The nanobody covered a largely helical surface of nucleoredoxin-like protein 2 from Limulus polyphemus, where aromatic and other nonpolar side chains lay among acidic ones.

Target sequence: MELIKETKLIKRDKSEVEAKEFLRNKDLVGFFFGNRSCPWCLGFTSYLDDIYLKLQKQGASFEVVLISSDDKEEAMFGYMDQMEIGWPAIPFNSDVRQKLIQLYDVQAIPALIVVKKDGTVVTKDGVEELEEKEVEAFSEWSR

Starting nanobody: EVQLVESGGGVVQPGGSLRLSCVASRITKDIILMAWYRQTPGNQRDWLATITLSGRPVYADSVKGRFTVSRDNAKNTVYLQMNSLRPEDTALYYCRDFRSDYWGQGTLVTVSS

This is the structural model for those sequences.
Amino acid sequence: MELIKETKLIKRDKSEVEAKEFLRNKDLVGFFFGNRSCPWCLGFTSYLDDIYLKLQKQGASFEVVLISSDDKEEAMFGYMDQMEIGWPAIPFNSDVRQKLIQLYDVQAIPALIVVKKDGTVVTKDGVEELEEKEVEAFSEWSR
Amino acid sequence: EVQLVESGGGVVQPGGSLRLSCVASRITKDIILMAWYRQTPGNQRDWLATITLSGRPVYADSVKGRFTVSRDNAKNTVYLQMNSLRPEDTALYYCRDFRSDYWGQGTLVTVSS
């Protein structure tokens, strides 16, 4: 959480939001690692967004942030547009992308790291947990 | 142990249409994500489209606007509707569950003038 609080987040329409404002009063944050050239990332992104939208309608205190490993800024935005996601990304030119990969030891994509607002890691296996439990994974993460 | 079997391939003229089916068996859980791929000889399988359990589709740029993926959960079947077919769409077509490491025999689509 400390790595991200002082940065801006960028949406697919290229508007920006301060990370500390976007995440204010959110109990859980999902860091989703993926890129446009990974078909499993594309499929899981669609599924994650289905779950996210369902949770938002239920009033859940959960936000998702994309950490793109695309090699060009156009590819990152192309990914966000293709997937029609409403959740923001770490800006392409930010060194926070690589720092988060290193901090959470992300070795394969797609990956979903769920943390509490204080930075405590709830799970590094969010992809597998959503696959097994769907929306019920959130209830378990919230404990 | 989910098994997915592709069907519906055939020979069509350029500009024609074809609908492929992917029937699932040995199901112990819902198929949350299903994807369509195709392969030409000597090449790796190319991803075409993915569909979620709720029916939300995603398409590769090469087929967007021409292909439509859909599903009928009562029949455990996922479809690929292919329109405006071109000779470069000639390939062996596969469906695959996102978690599966299984590839079936596929179904052949030939587009020839």

Every structure here was predicted, and every binding outcome was computed from those models rather than measured. Numbering is sequential along each chain.

At the start, the nanobody's CDR1 rested on target G43, Y47 and E131, CDR2 reached target D50 and M83, and CDR3 covered target W40 and F44. This design served as the first running best.

Step 1 made the substitutions Y59D/F98E. In CDR2, the backbone of Y59 had hydrogen-bonded to target Q82, while F98 in CDR3 had touched target W40, F44 and E131. Predicted binding was about the same, and the pair was not kept. D59 preserved the backbone bond, which needs no particular side chain, but E98 found no steady partner. The contacts did not explain why losing the ring was tolerated.

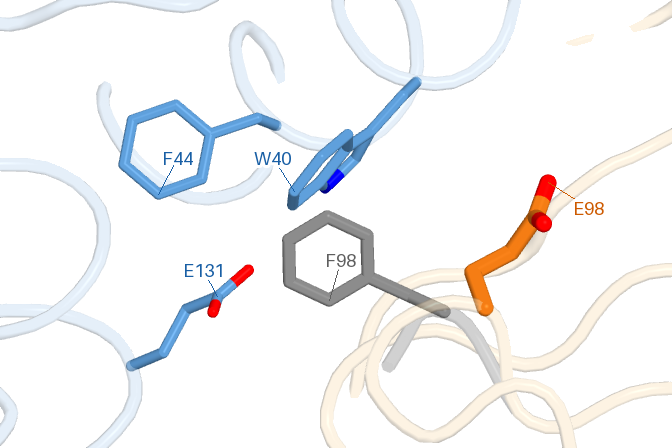
F98E is shown with the old side chain in gray, the new one in orange, and target W40, F44 and E131 in blue. Dashes in these pictures mark polar contacts in a single prediction; the text goes by what most predictions agree on, which may be fewer bonds.

Step 2 tried T52Q/R56K in CDR2. T52 had touched target S46 and Y47 and hydrogen-bonded to D50; R56 had formed salt bridges with target D49 and D50 and a hydrogen bond to the M83 backbone. The pair was predicted to weaken binding. No reliable pose emerged. The longer glutamine may have crowded the helix, but the two effects could not be separated.

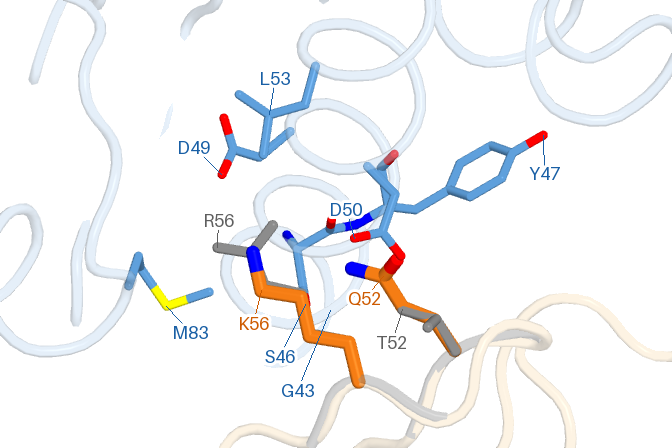
T52Q/R56K is laid onto the earlier pose beside target S46, Y47, D49, D50 and M83.

Step 3 combined R56K/D97E, replacing the same arginine beside target D49 and D50 and a CDR3 aspartate that only grazed target W40. This was predicted to strengthen binding greatly, and it became the running best. K56 kept a salt bridge to D50, while E97 sat near the like charge of target E131. In CDR1, K29 gained a salt bridge to E131 and D30 met target E134, although the bond from T52 to D50 and a salt bridge from binder D61 to target R36 were lost. The CDR1 contacts may explain the gain, which belonged to the pair together.

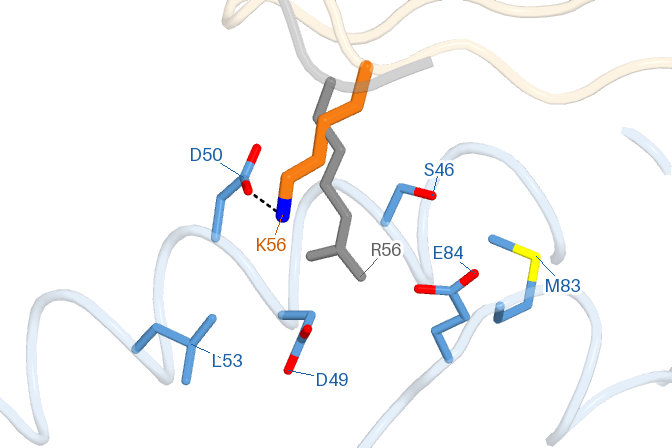
R56K is shown with target D49, D50, M83 and E84.

Step 4 introduced T50K in CDR2, where the threonine had rested against target G43. Predicted binding weakened sharply. The nanobody could not be placed with confidence. Glycine lets a partner approach a helix closely, so there was probably little room for a long, charged side chain.

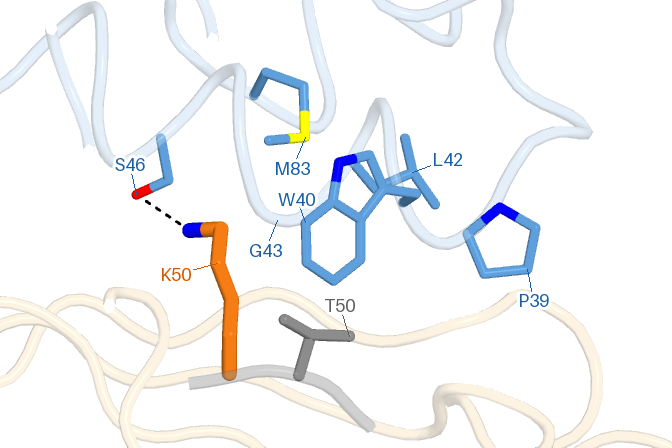
T50K is shown with target P39, W40, L42 and G43.

In step 5, L33M replaced a CDR1 leucine lying against target W40, G43 and F44. It was predicted to weaken binding. Methionine touched the same residues, but binder K29 lost its hold on target E131. Perhaps leucine's particular shape positioned the loop better.

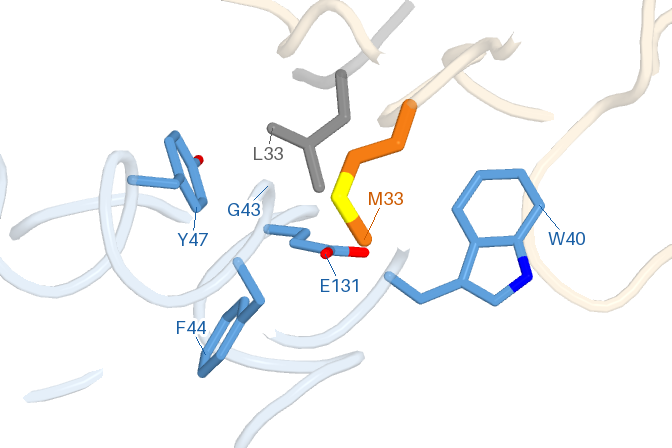
L33M appears beside target W40, G43 and F44.

Step 6, F98Y, added a hydroxyl to the ring that now contacted target W40, F44, P110, V127 and E131. Much weaker binding was predicted. Tyrosine no longer touched F44 or E131, and binder K29 and D30 lost contact with target E131 and E134, respectively. In this design, accommodating the hydroxyl may have disturbed the neighboring CDR1 contacts.

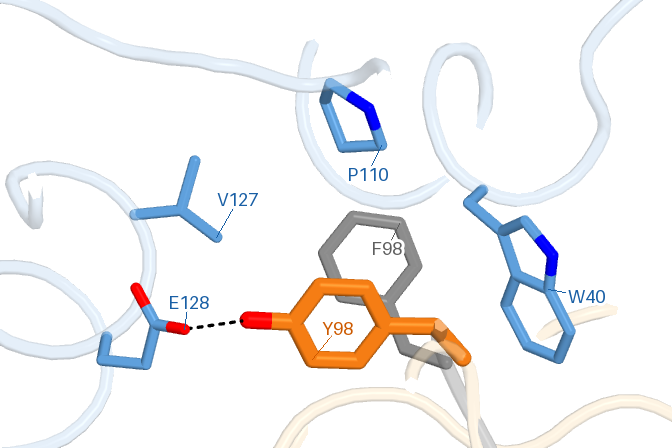
F98Y is shown with target W40, P110, V127 and E128, with the old binder laid onto the new pose.

Step 7 made I31N at a CDR1 position with no steady target contact. The substitution was predicted to weaken binding greatly. Asparagine also lacked a partner, but the pose shifted: binder Y37 and Q44 met target P39, and K29 lost its salt bridges to target E131 and E132. The isoleucine may have supported the loop's shape, as a residue can without touching the target.

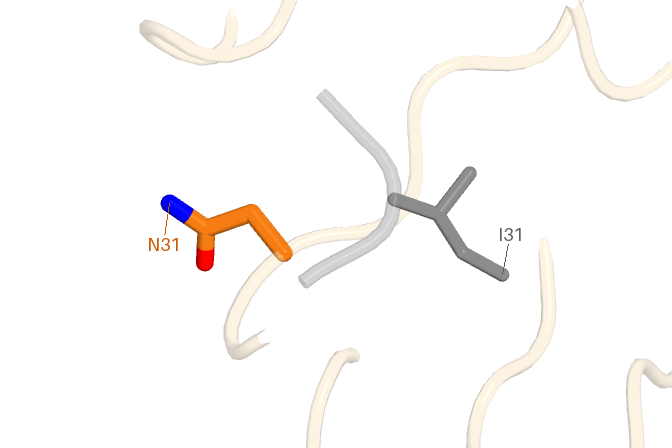
I31N is shown with the old binder laid onto the new pose and no target residue close enough to draw.

Step 8 tested Y59R, at a tyrosine that now only brushed target Q82. Predicted binding hardly changed, and the running best stood. Arginine made no lasting contact, consistent with a peripheral position.

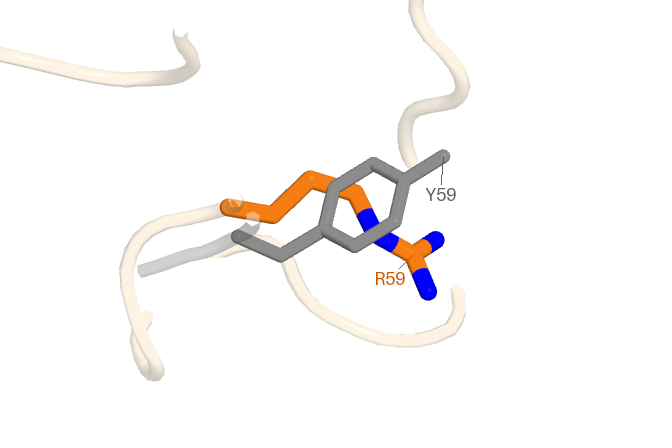
Y59R is shown with no target residue near enough to draw.

In step 9, K29S shortened the CDR1 side chain that formed salt bridges with target E131 and E132. This was predicted to weaken binding severely. The pose was uncertain, but serine has neither the charge nor the reach of lysine and presumably could not engage the glutamates.

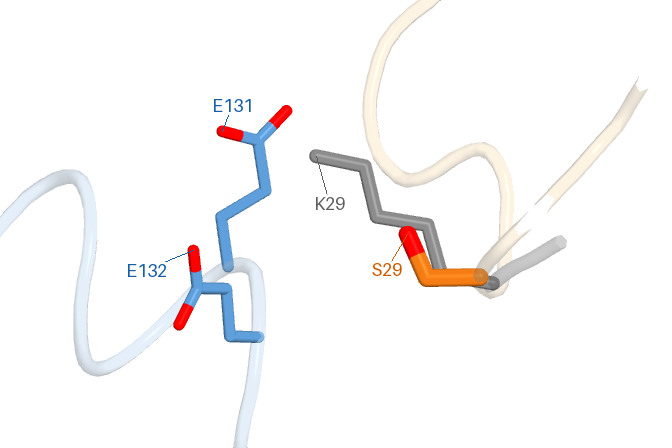
K29S is shown with target E131 and E132.

Step 10 placed V58Y in CDR2, where valine had nestled against target L42 and M83. Binding was predicted to be far weaker. The model gave no dependable pose; the large ring was probably too bulky for the space.

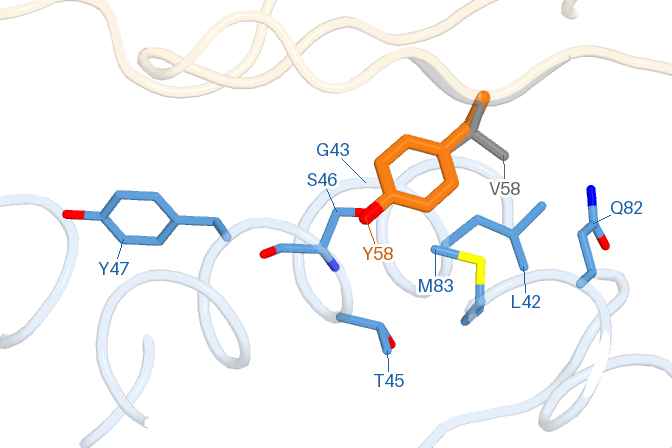
V58Y is laid onto the earlier pose near target L42, S46, Q82 and M83.

Step 11, K29R, exchanged the lysine facing target E131 and E132 for another positive residue. The prediction was for weaker binding. Arginine bridged only to E131, and binder D30, I32 and K56 lost their packing against target E134, F44 and D50, respectively. Together with K29S, this suggested that both charge and shape mattered here.

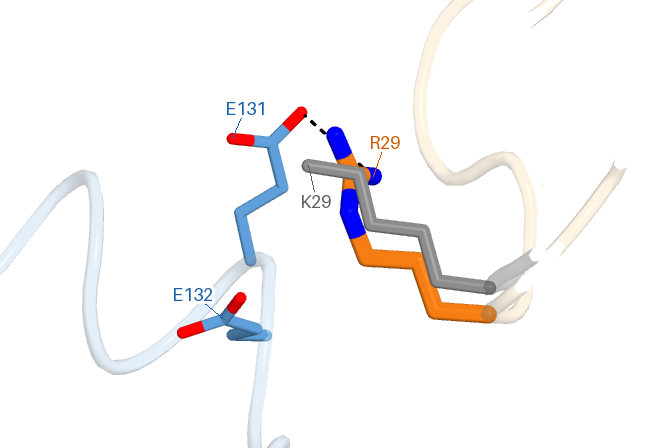
K29R appears beside target E131 and E132.

Step 12 introduced I32P in CDR1, where isoleucine had touched target F44, Y47 and E131. It was predicted to weaken binding greatly. No trustworthy pose was available, but proline restricts the backbone and lacks an amide hydrogen, so it may have distorted the loop.

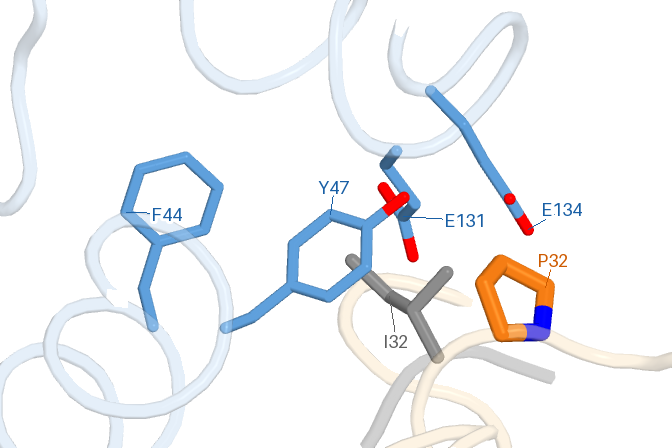
I32P is shown with target F44, Y47, E131 and E134.

In step 13, L33V shortened the leucine resting on target W40, G43 and F44. Predicted binding fell steeply. The placement was uncertain, though valine probably could not reach as far into the patch. Methionine had also fared worse, so nonpolar character alone seemed insufficient.

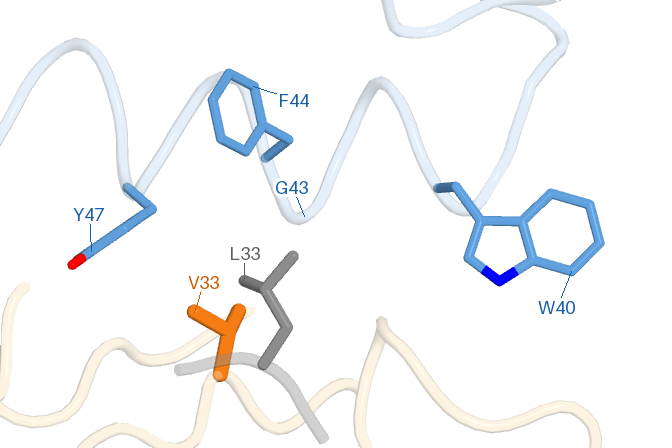
L33V is shown with target W40, G43, F44 and Y47.

Step 14, F98W, enlarged the ring lying among target W40, F44, P110, V127 and E131. The substitution was predicted to weaken binding. Tryptophan gained a hydrogen bond to E131 but left P110, and binder K29 and D30 lost packing against target E131 and E134. As with tyrosine, a larger ring may have unsettled CDR1.

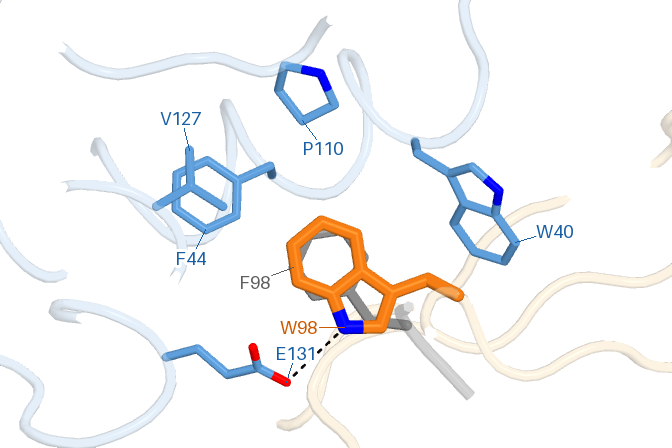
F98W appears among target W40, F44, P110, V127 and E131.

Step 15 made T52V, exchanging a hydroxyl for a methyl group on a residue that touched target S46 and Y47. It was predicted to strengthen binding and joined the running best. Valine lay against target G43 and Y47. The threonine had already lost its hydrogen bond to target D50, so a nonpolar group of similar size probably suited the site better.

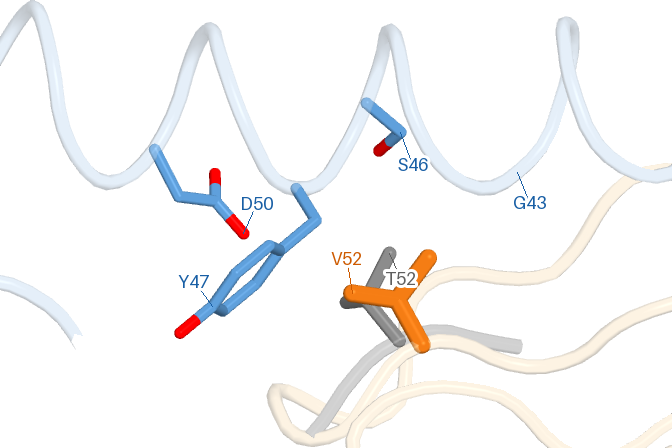
T52V is shown with target G43, S46, Y47 and D50.

Step 16 tried I32T at the isoleucine contacting target F44, Y47 and E131. Stronger binding was predicted, and this became the running best. Threonine kept Y47 and E131. Elsewhere, binder K56 gained a backbone hydrogen bond to target S46 and a salt bridge to E84, and binder V58 met target M83, while K29 lost its bridge to E131 and D30 moved away from the like-charged target E134. The smaller residue may have let CDR2 settle closer without constraining the backbone as proline would.

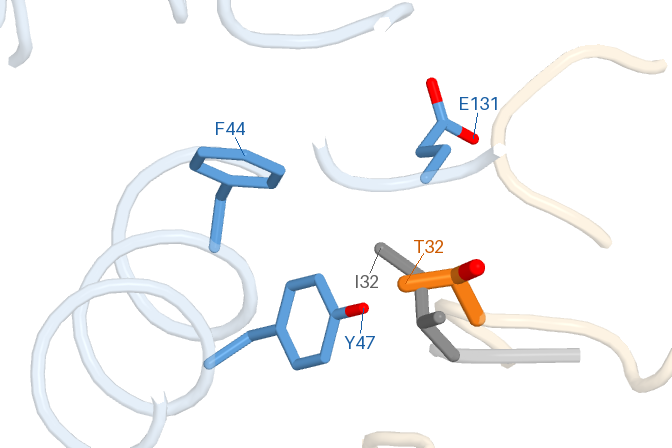
I32T is shown with target F44, Y47 and E131.

Step 17 applied F98Y to this running best, in which the phenylalanine touched target W40, P110, V127 and E131. Predicted binding stayed about level, and phenylalanine was retained. Tyrosine kept all of these partners except V127. The ring's contact with target F44 and the bridge from binder K29 to E131, both lost in step 6, were already absent, which may explain why the same substitution now mattered so little.

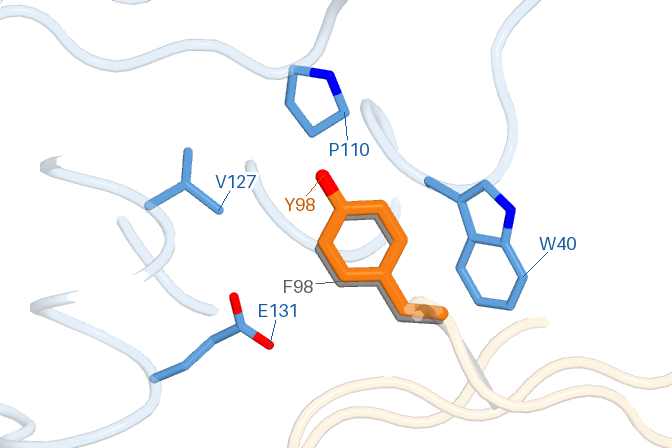
F98Y appears among target W40, P110, V127 and E131.

The best design overall carried I32T/T52V/R56K/D97E and was predicted to bind far more strongly than the start, with a confidently modelled interface.

Final nanobody: EVQLVESGGGVVQPGGSLRLSCVASRITKDITLMAWYRQTPGNQRDWLATIVLSGKPVYADSVKGRFTVSRDNAKNTVYLQMNSLRPEDTALYYCREFRSDYWGQGTLVTVSS

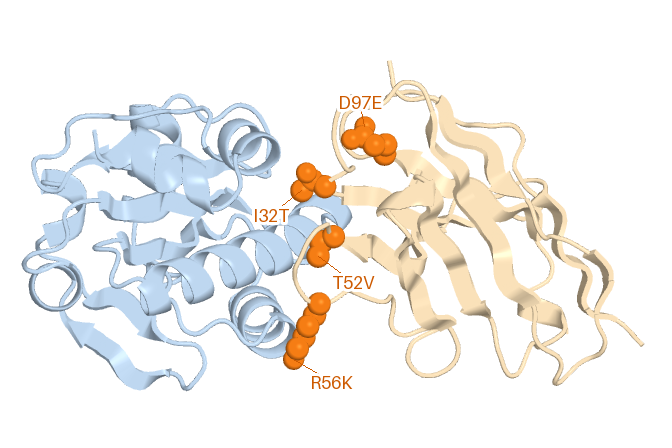
The final complex is shown with the target in pale blue, the binder in pale orange, and the side chains that differ from the start as orange spheres.

Against this target, the predictions favored a closely fitted nonpolar center. Leucine at binder position 33 covered target W40, G43 and F44, phenylalanine at 98 met W40, P110 and V127, and framework W47 lay on target P39 and L42. Compact side chains suited the surrounding binder positions: threonine at 32 and 50, and valine at 52 and 58.

At the acidic rim, the models favored positive residues. Binder K56, adopted together with E97, ended up paired with target E84, and binder R99 with target E128 and E131. Lysine was preferred at 29 when tested, although its bridge to E131 did not persist. The predictions argued against long or bulky residues at 50 and 58, proline at 32, asparagine at 31, methionine or valine at 33, and tryptophan at 98. Position 59 was tolerant, whereas the effect of changing 98 depended on the rest of the design.